# Design review: a minibinder for holo-[acyl-carrier-protein] synthase

Target sequence: MIVGTGTDLTEIDRIANSIERFGERFLQRIYTAGEIHYCLKKKNSAESLAARFAAKEAGAKALGTGIAKGVSWQEIEVTHLPGGRPAVRFHGRAAERAAAMGVTSSHLSLSHSRAMAIATVILESH

Starting binder, 88 residues: SPLSVEEYAQMAQKFFAEGKSIIKNVKKYSKEEKEAKMDRAFNVVMWLAWIKKDVIELLEDEDAKNRLQSLFKEAKGLMNEAYELLKQ

This is the structural model for those sequences.
């Protein structure tokens, strides 16, 4: 049974401009060390970071909280499954919320155009 | 529950005034004060962007939406300018 869904769009230039202006202050507020390490290896790191920003917003929407209500950016982490597919993992208060909803599996899809990154999160309870 | 439209407007105006004060006084700040003001300016910019996306863009009252978007854009712009001056 689907218990939550979320979709979000993020402008790649907004992420690039935030990195240029704020540097590590921005990266360390929004992303885990693992996400920063993974994304900064990519030729287009702003694109990869924008996709993960969208994933965090989509995950927060799927939890029904948004980032505002006690769920932080880093508590919704993009990881990779064996074989390299992206996945979402919840930590801290995001994990507590997911458990309270009865979430047993989560699904993440990422895509982008030249200008935009999109993420969709689907949460299931079995 | 979310703040009223007027409460959000007052917060944006307060942040704008704070940004003006930072810009006016930037040359007088110590190194530690500059770092604290940079953290403050960053936090305000992030808050303004987040409320715009999660609250203001969802408003059905177009006049309230346009008013808050304008106030938030001005406050964000000024805080970004303050941040750049502090960083120098």
């Amino acid at each position: 049974m689907i218990v939550g869904t979320g979709t979000d769009l993020t402008e790649i230039d907004r992420i690039a401009n935030s990195i240029e202006r704020f540097g590590e202050r921005f990266l360390q507020r929004i992303y885990t060390a693992g996400e920063i390490h993974y994304c900064l290896k990519k030729k287009n790191s702003a694109e990869s970071l924008a996709a993960r920003f969208a994933a965090k917003e989509a995950g927060a929407k799927a939890l029904g909280t948004g980032i505002a209500k006690g769920v932080s950016w880093q508590e919704i982490e993009v990881t990779h499954l064996p074989g390299g597919r992206p996945a979402v993992r919840f930590h801290g208060r995001a994990a507590e919320r997911a458990a309270a909803m009865g979430v047993t599996s989560s699904h993440l899809s990422l895509s982008h155009s030249r200008a935009m990154a999109i993420a969709t999160v689907i949460l299931e309870s079995h | 529950s979310p703040l009223s439209v007027e409460e959000y407007a007052q917060m944006a105006q307060k942040f704008f005034a704070e940004g003006k004060s930072i810009i006016k006084n930037v040359k007088k700040y110590s190194k530690e004060e500059k770092e604290a003001k940079m953290d403050r300016a960053f936090n305000v910019v992030m808050w303004l962007a987040w409320i715009k996306k999660d609250v203001i863009e969802l408003l059905e009252d177009e006049d309230a939406k346009n008013r808050l978007q304008s106030l938030f854009k001005e406050a964000k712009g000024l805080m970004n300018e303050a941040y750049e001056l502090l960083k120098q």

The site on holo-[acyl-carrier-protein] synthase centred on a helical hydrophobic patch (F22, F26, I30) bordered by R21, R25 and R29, with acidic D8 and E57 further along. The binder met it mainly through helix 2, while helix 3 lay against target R21, F22 and R25. All structures and binding effects here were predicted, not measured. Each trial edited the best design so far, the incumbent, and was compared with it.

## Trial 1: K53R

K53R replaced a helix 2 lysine that formed a salt bridge with target D8. The predicted effect was strongly negative. No reliable binding pose emerged although the charge was preserved, suggesting that side-chain shape also mattered.

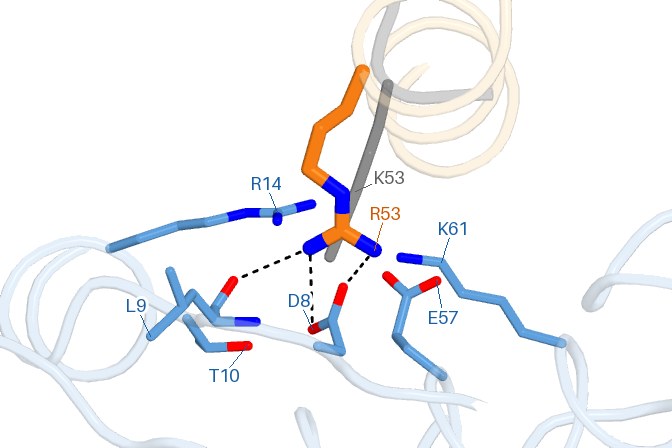
K53R near target D8, R14 and E57, with the old side chain gray, the new one orange and target residues blue. The close-ups each come from a single predicted structure, whose polar contacts are dashed; the discussion ignores those that don't recur across predictions.

## Trial 2: M46Y

M46Y changed a helix 2 methionine resting on target F26 and I30. The calculation strongly disfavored it and could not place the binder with confidence. A rigid ring may have fitted poorly where a flexible chain had been.

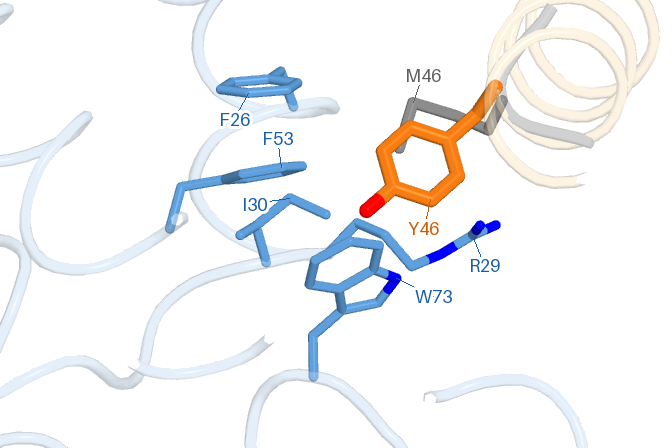
M46Y laid onto the incumbent's pose, near target F26, I30 and W73.

## Trial 3: K53A

K53A truncated the lysine paired with target D8. The variant was expected to be a much weaker binder. Its pose was uncertain, plausibly because alanine could neither reach that aspartate nor complement its charge.

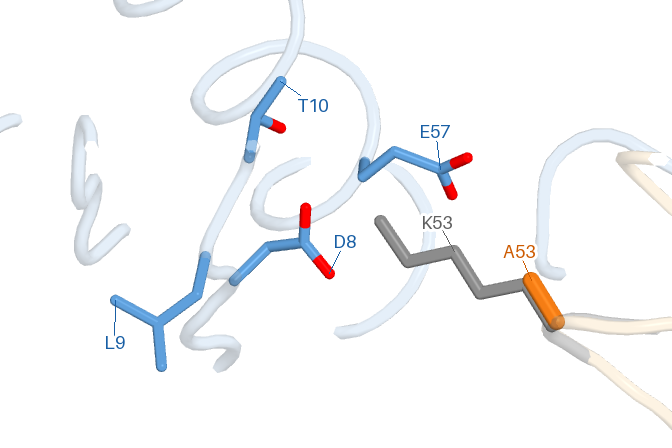
K53A laid onto the incumbent's pose, near target D8, L9 and E57.

## Trial 4: E35R+E84D

Binder E35 on helix 2 and E84 on helix 3 formed salt bridges with target R25 and R21, respectively. With E35R+E84D, the modelled interaction got much weaker, and no dependable pose remained. Charge reversal at 35 or shorter reach at 84 could have been responsible.

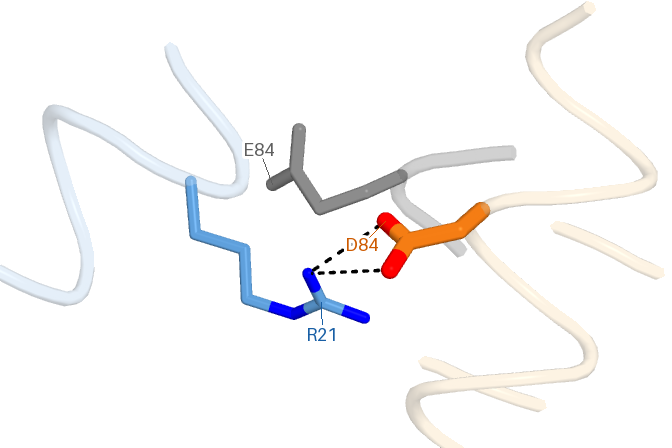
E84D beside target R21.

## Trial 5: F42D+Y83I

F42D+Y83I replaced a helix 2 phenylalanine covering target F22, R25, F26 and R29, and a helix 3 tyrosine touching target R21, F22 and R25. The pair was heavily disfavored by the calculation, which gave no trustworthy pose. Burying a charge against the aromatic patch was a plausible cause, though neither edit was tested alone.

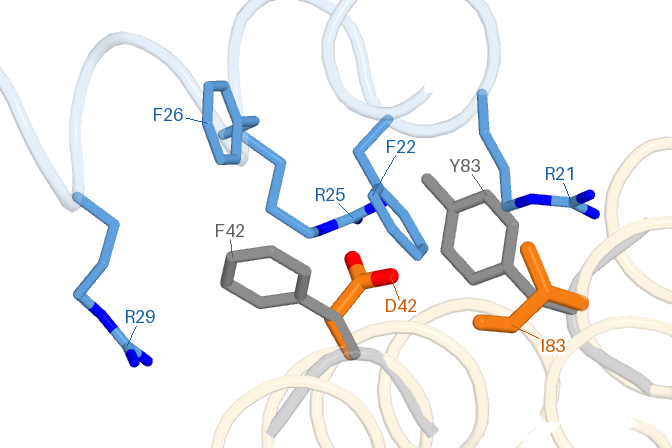
F42D+Y83I laid onto the incumbent's pose, near target F22, R25 and F26.

## Trial 6: N43D

N43D altered a helix 2 asparagine hydrogen-bonded to target R29. The predicted effect was positive, and the edit was carried forward. Binder D43 formed a salt bridge with that arginine, as did nearby binder D39. Adding a complementary charge with little change in shape probably suited this basic border.

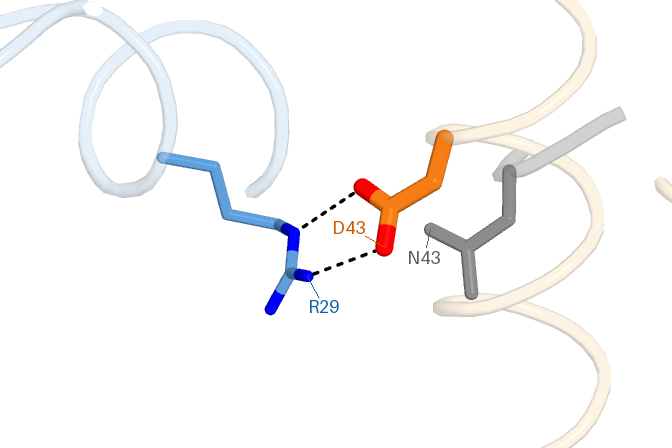
N43D beside target R29.

## Trial 7: F42V+N80Y

F42V+N80Y shrank the residue covering target F22, R25, F26, R29 and now I30, and enlarged a helix 3 residue touching target R21. The calculation favored the pair, and both edits joined the incumbent.

Binder V42 kept its predecessor's partners except target I30, while binder Y80 lay against target R21 and F22. Binder W47 and W50 gained contact with target W73 and I67, respectively. Broader packing may have outweighed the loss of a hydrogen bond from binder Y83 and a salt bridge from binder E84, but neither edit could be credited separately.

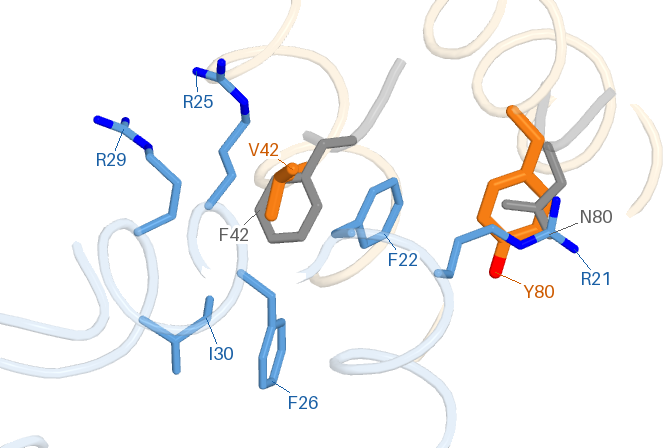
F42V+N80Y among target R21, F22, R25 and F26.

## Trial 8: W50S

W50S replaced a helix 2 tryptophan lying against target E57, I67 and W73. The modelled interaction got stronger, making this the incumbent. Binder S50 hydrogen-bonded to target R14 and E57, and the backbone of binder M46 also bonded to that arginine. A small hydroxyl apparently suited these charged neighbours better than a bulky ring.

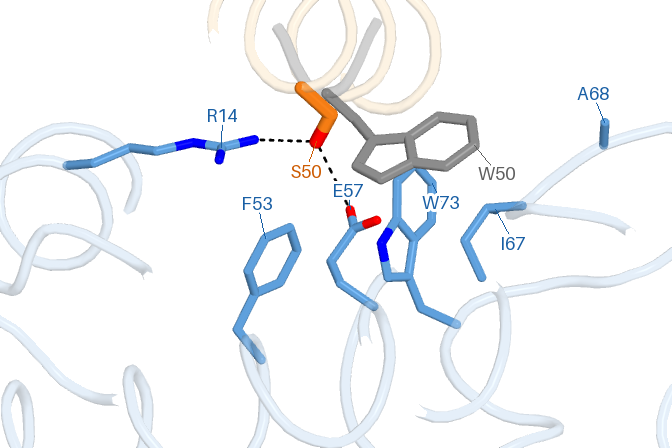
W50S near target R14, E57, I67 and W73.

## Trial 9: M46F+W47L

Binder M46 now nestled against target F26, F53 and W73, while binder W47 touched target I67 and W73 and hydrogen-bonded to the I67 backbone. M46F+W47L was expected to be a weaker binder. The phenylalanine reached further across the patch, but the leucine lacked the backbone bond, and binder S50 lost its bond to target R14. The extra packing may not have repaid those polar losses.

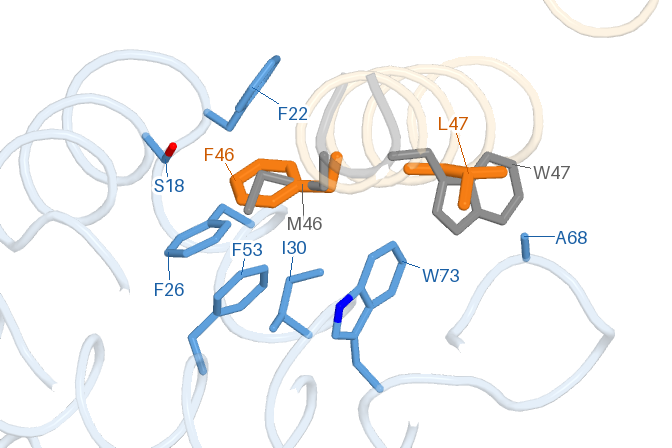
M46F+W47L near target F26, F53, A68 and W73.

## Trial 10: A49L

A49L enlarged a helix 2 alanine that only grazed target R14. Predicted binding was essentially unchanged, so the incumbent stayed. The leucine settled against that arginine, apparently adding little by itself.

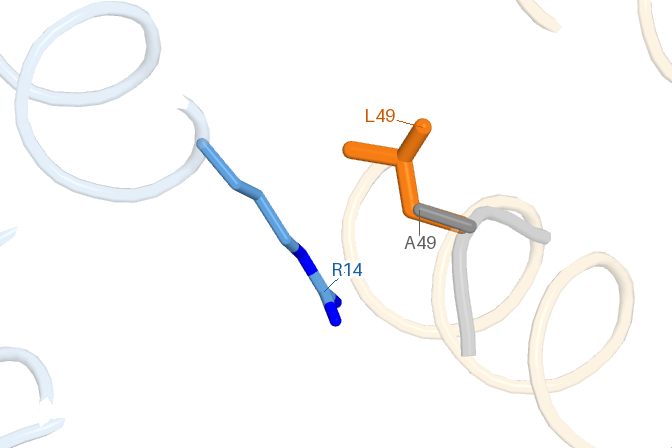
A49L beside target R14.

## Trial 11: M46Y

M46Y was tried again, now replacing a methionine that touched target F26, F53 and W73. The predicted effect was sharply negative. The tyrosine hydrogen-bonded to target S18, but binder V42, W47 and S50 lost their respective contacts with target F26, W73 and R14. The ring probably made room for itself at its neighbours' expense.

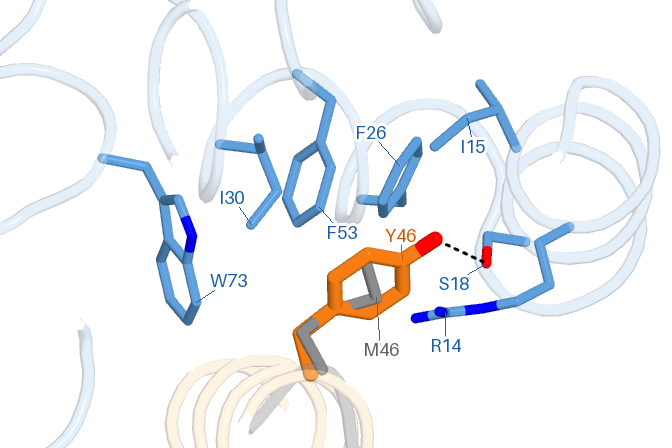
M46Y among target S18, F26, F53 and W73.

## Trial 12: D39L+K53L

D39L+K53L removed charges from helix 2: the aspartate paired with target R25 and R29, and the lysine bonded to target D8 and the L9 backbone. The modelled interaction became far weaker. Binder L39 merely rested on target R25, and binder L53 found no lasting partner. Lost salt bridges were the likely cause, with each edit's share unresolved.

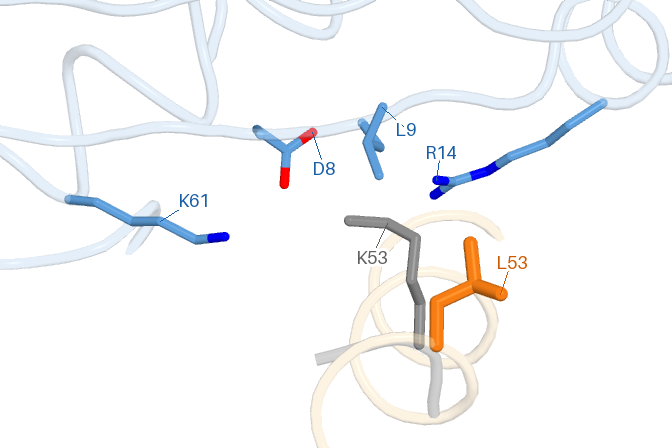
K53L near target D8, L9, R14 and K61.

## Trial 13: D54P

D54P replaced a helix 2 aspartate that paired with target K61 but sat near the like charges of target D8 and E57. The calculation strongly disfavored it. Proline made no stable contact, and the hydrogen bonds from binder positions 46 and 50 to the target disappeared. Proline may have distorted the helix, outweighing any relief from repulsion.

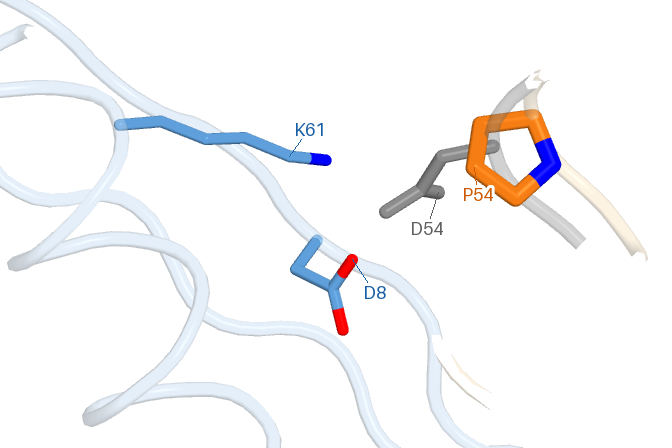
D54P near target D8 and K61.

## Trial 14: M46F+A49L

M46F+A49L changed the methionine against target F26, F53 and W73 and the alanine beside target R14. The variant was expected to bind far more weakly. Both new side chains touched target R14, but binder V42 and W47 lost contact with target F26 and W73, respectively. Since A49L alone had been neutral, crowding by the ring was the likelier cause.

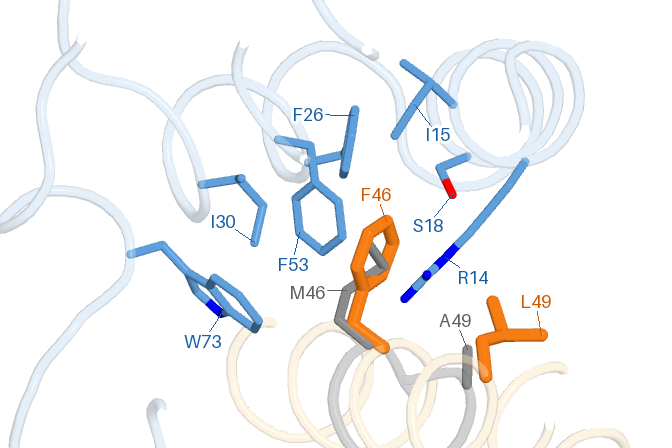
M46F+A49L among target R14, S18, F26 and F53.

## Trial 15: E35W

E35W replaced the glutamate paired with target R25. A large negative effect was predicted. Only a backbone hydrogen bond linked the tryptophan to that arginine, and binder D39 lost its salt bridge to target R29. As trial 4 had hinted, this position seemed to need an acid.

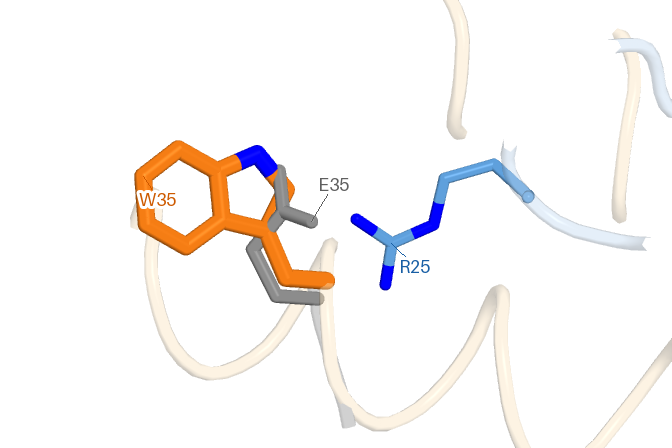
E35W beside target R25.

## Trial 16: D39W+W47I

D39W+W47I changed the aspartate bridging target R25 and R29 and the tryptophan engaging target I67 and W73. The modelled interaction weakened greatly. Binder W39 lay across target R25, Q28 and R29 without salt bridges, and binder I47 made no persistent contact. Either loss could have explained the result.

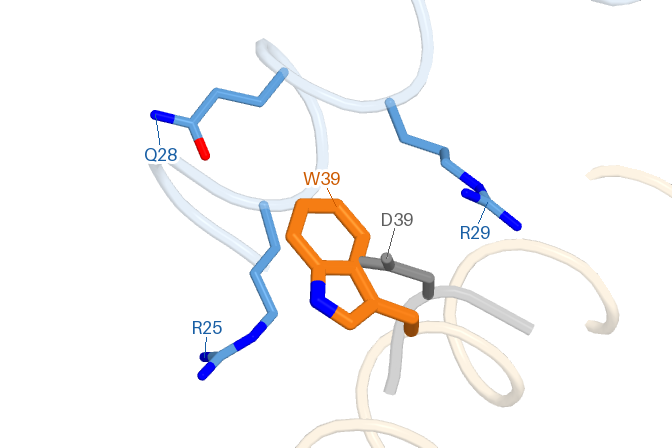
D39W near target R25, Q28 and R29.

## Trial 17: M46Q+A49L

M46Q+A49L replaced the methionine touching target F26, F53 and W73 and the alanine grazing target R14. The variant was expected to be a stronger binder and became the incumbent.

Binder Q46 kept the backbone bond to target R14, added hydrogen bonds to target R14 and S18, and still touched target F26 and W73. Binder L49 leaned on target R14. Given the neutral result for A49L alone, glutamine probably drove the gain, perhaps with the leucine's help. Slender and flexible like methionine, it could also satisfy the patch's polar rim.

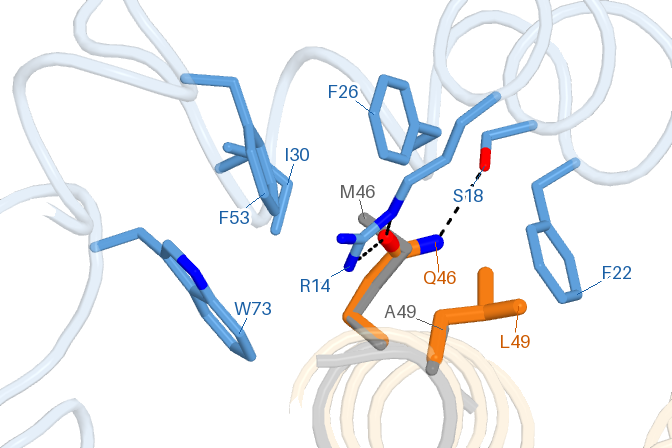
M46Q+A49L among target R14, S18, F26 and W73.

## Trial 18: M38D

M38D replaced a helix 2 methionine lying along target R25. The calculation disfavored it, and the incumbent stood. Binder D38 formed a salt bridge with that arginine while binder E35 lost its own, so the new acid seemed to compete for a partner already engaged.

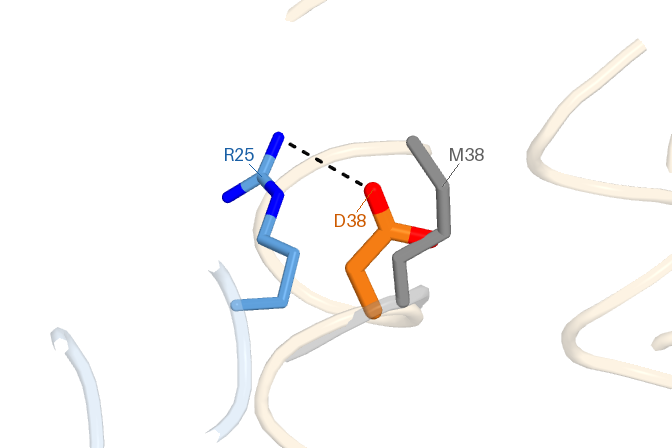
M38D beside target R25.

## The best design and what the target wants

The best design came from trial 17 and carried F42V+N43D+M46Q+A49L+W50S+N80Y. It had a confidently modelled interface and was expected to be a far stronger binder than the start.

Final sequence: SPLSVEEYAQMAQKFFAEGKSIIKNVKKYSKEEKEAKMDRAVDVVQWLLSIKKDVIELLEDEDAKNRLQSLFKEAKGLMYEAYELLKQ

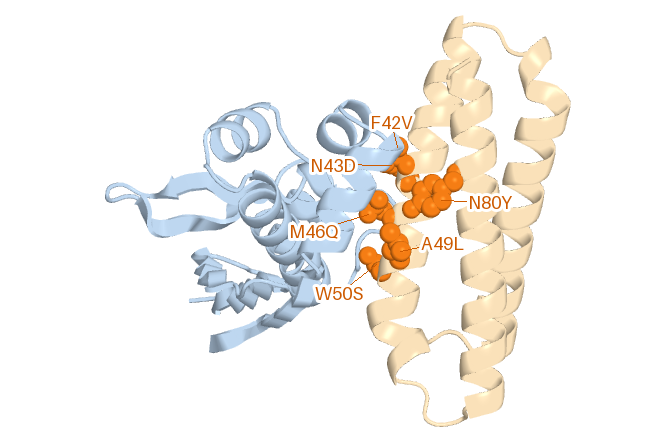
The final complex, with the target pale blue, the binder pale orange and side chains that differ from the start as orange spheres.

The predictions favored acids at binder positions 35, 39 and 43, facing target R25 and R29, with nonpolar M38 alongside. Binder V42 and V45 covered the hydrophobic patch, flanked by tyrosines at 80 and 83 against target F22. Around target R14, the preference was for hydrogen bonding from a flexible glutamine at 46 and a small serine at 50, with leucine tolerated at 49. The favored designs also kept tryptophan at 47 for target I67 and W73, lysine at 53 for target D8, and aspartate at 54 for target K61.

The calculations argued against aromatic rings at binder position 46, proline at 54, an extra acid at 38, and replacing K53 or E35. Variants that lost binder D39 or W47, or put a charge at 42, were also disfavored, though those edits were tested only in pairs. Overall, the predictions favored new contacts that left the polar network of helix 2 intact.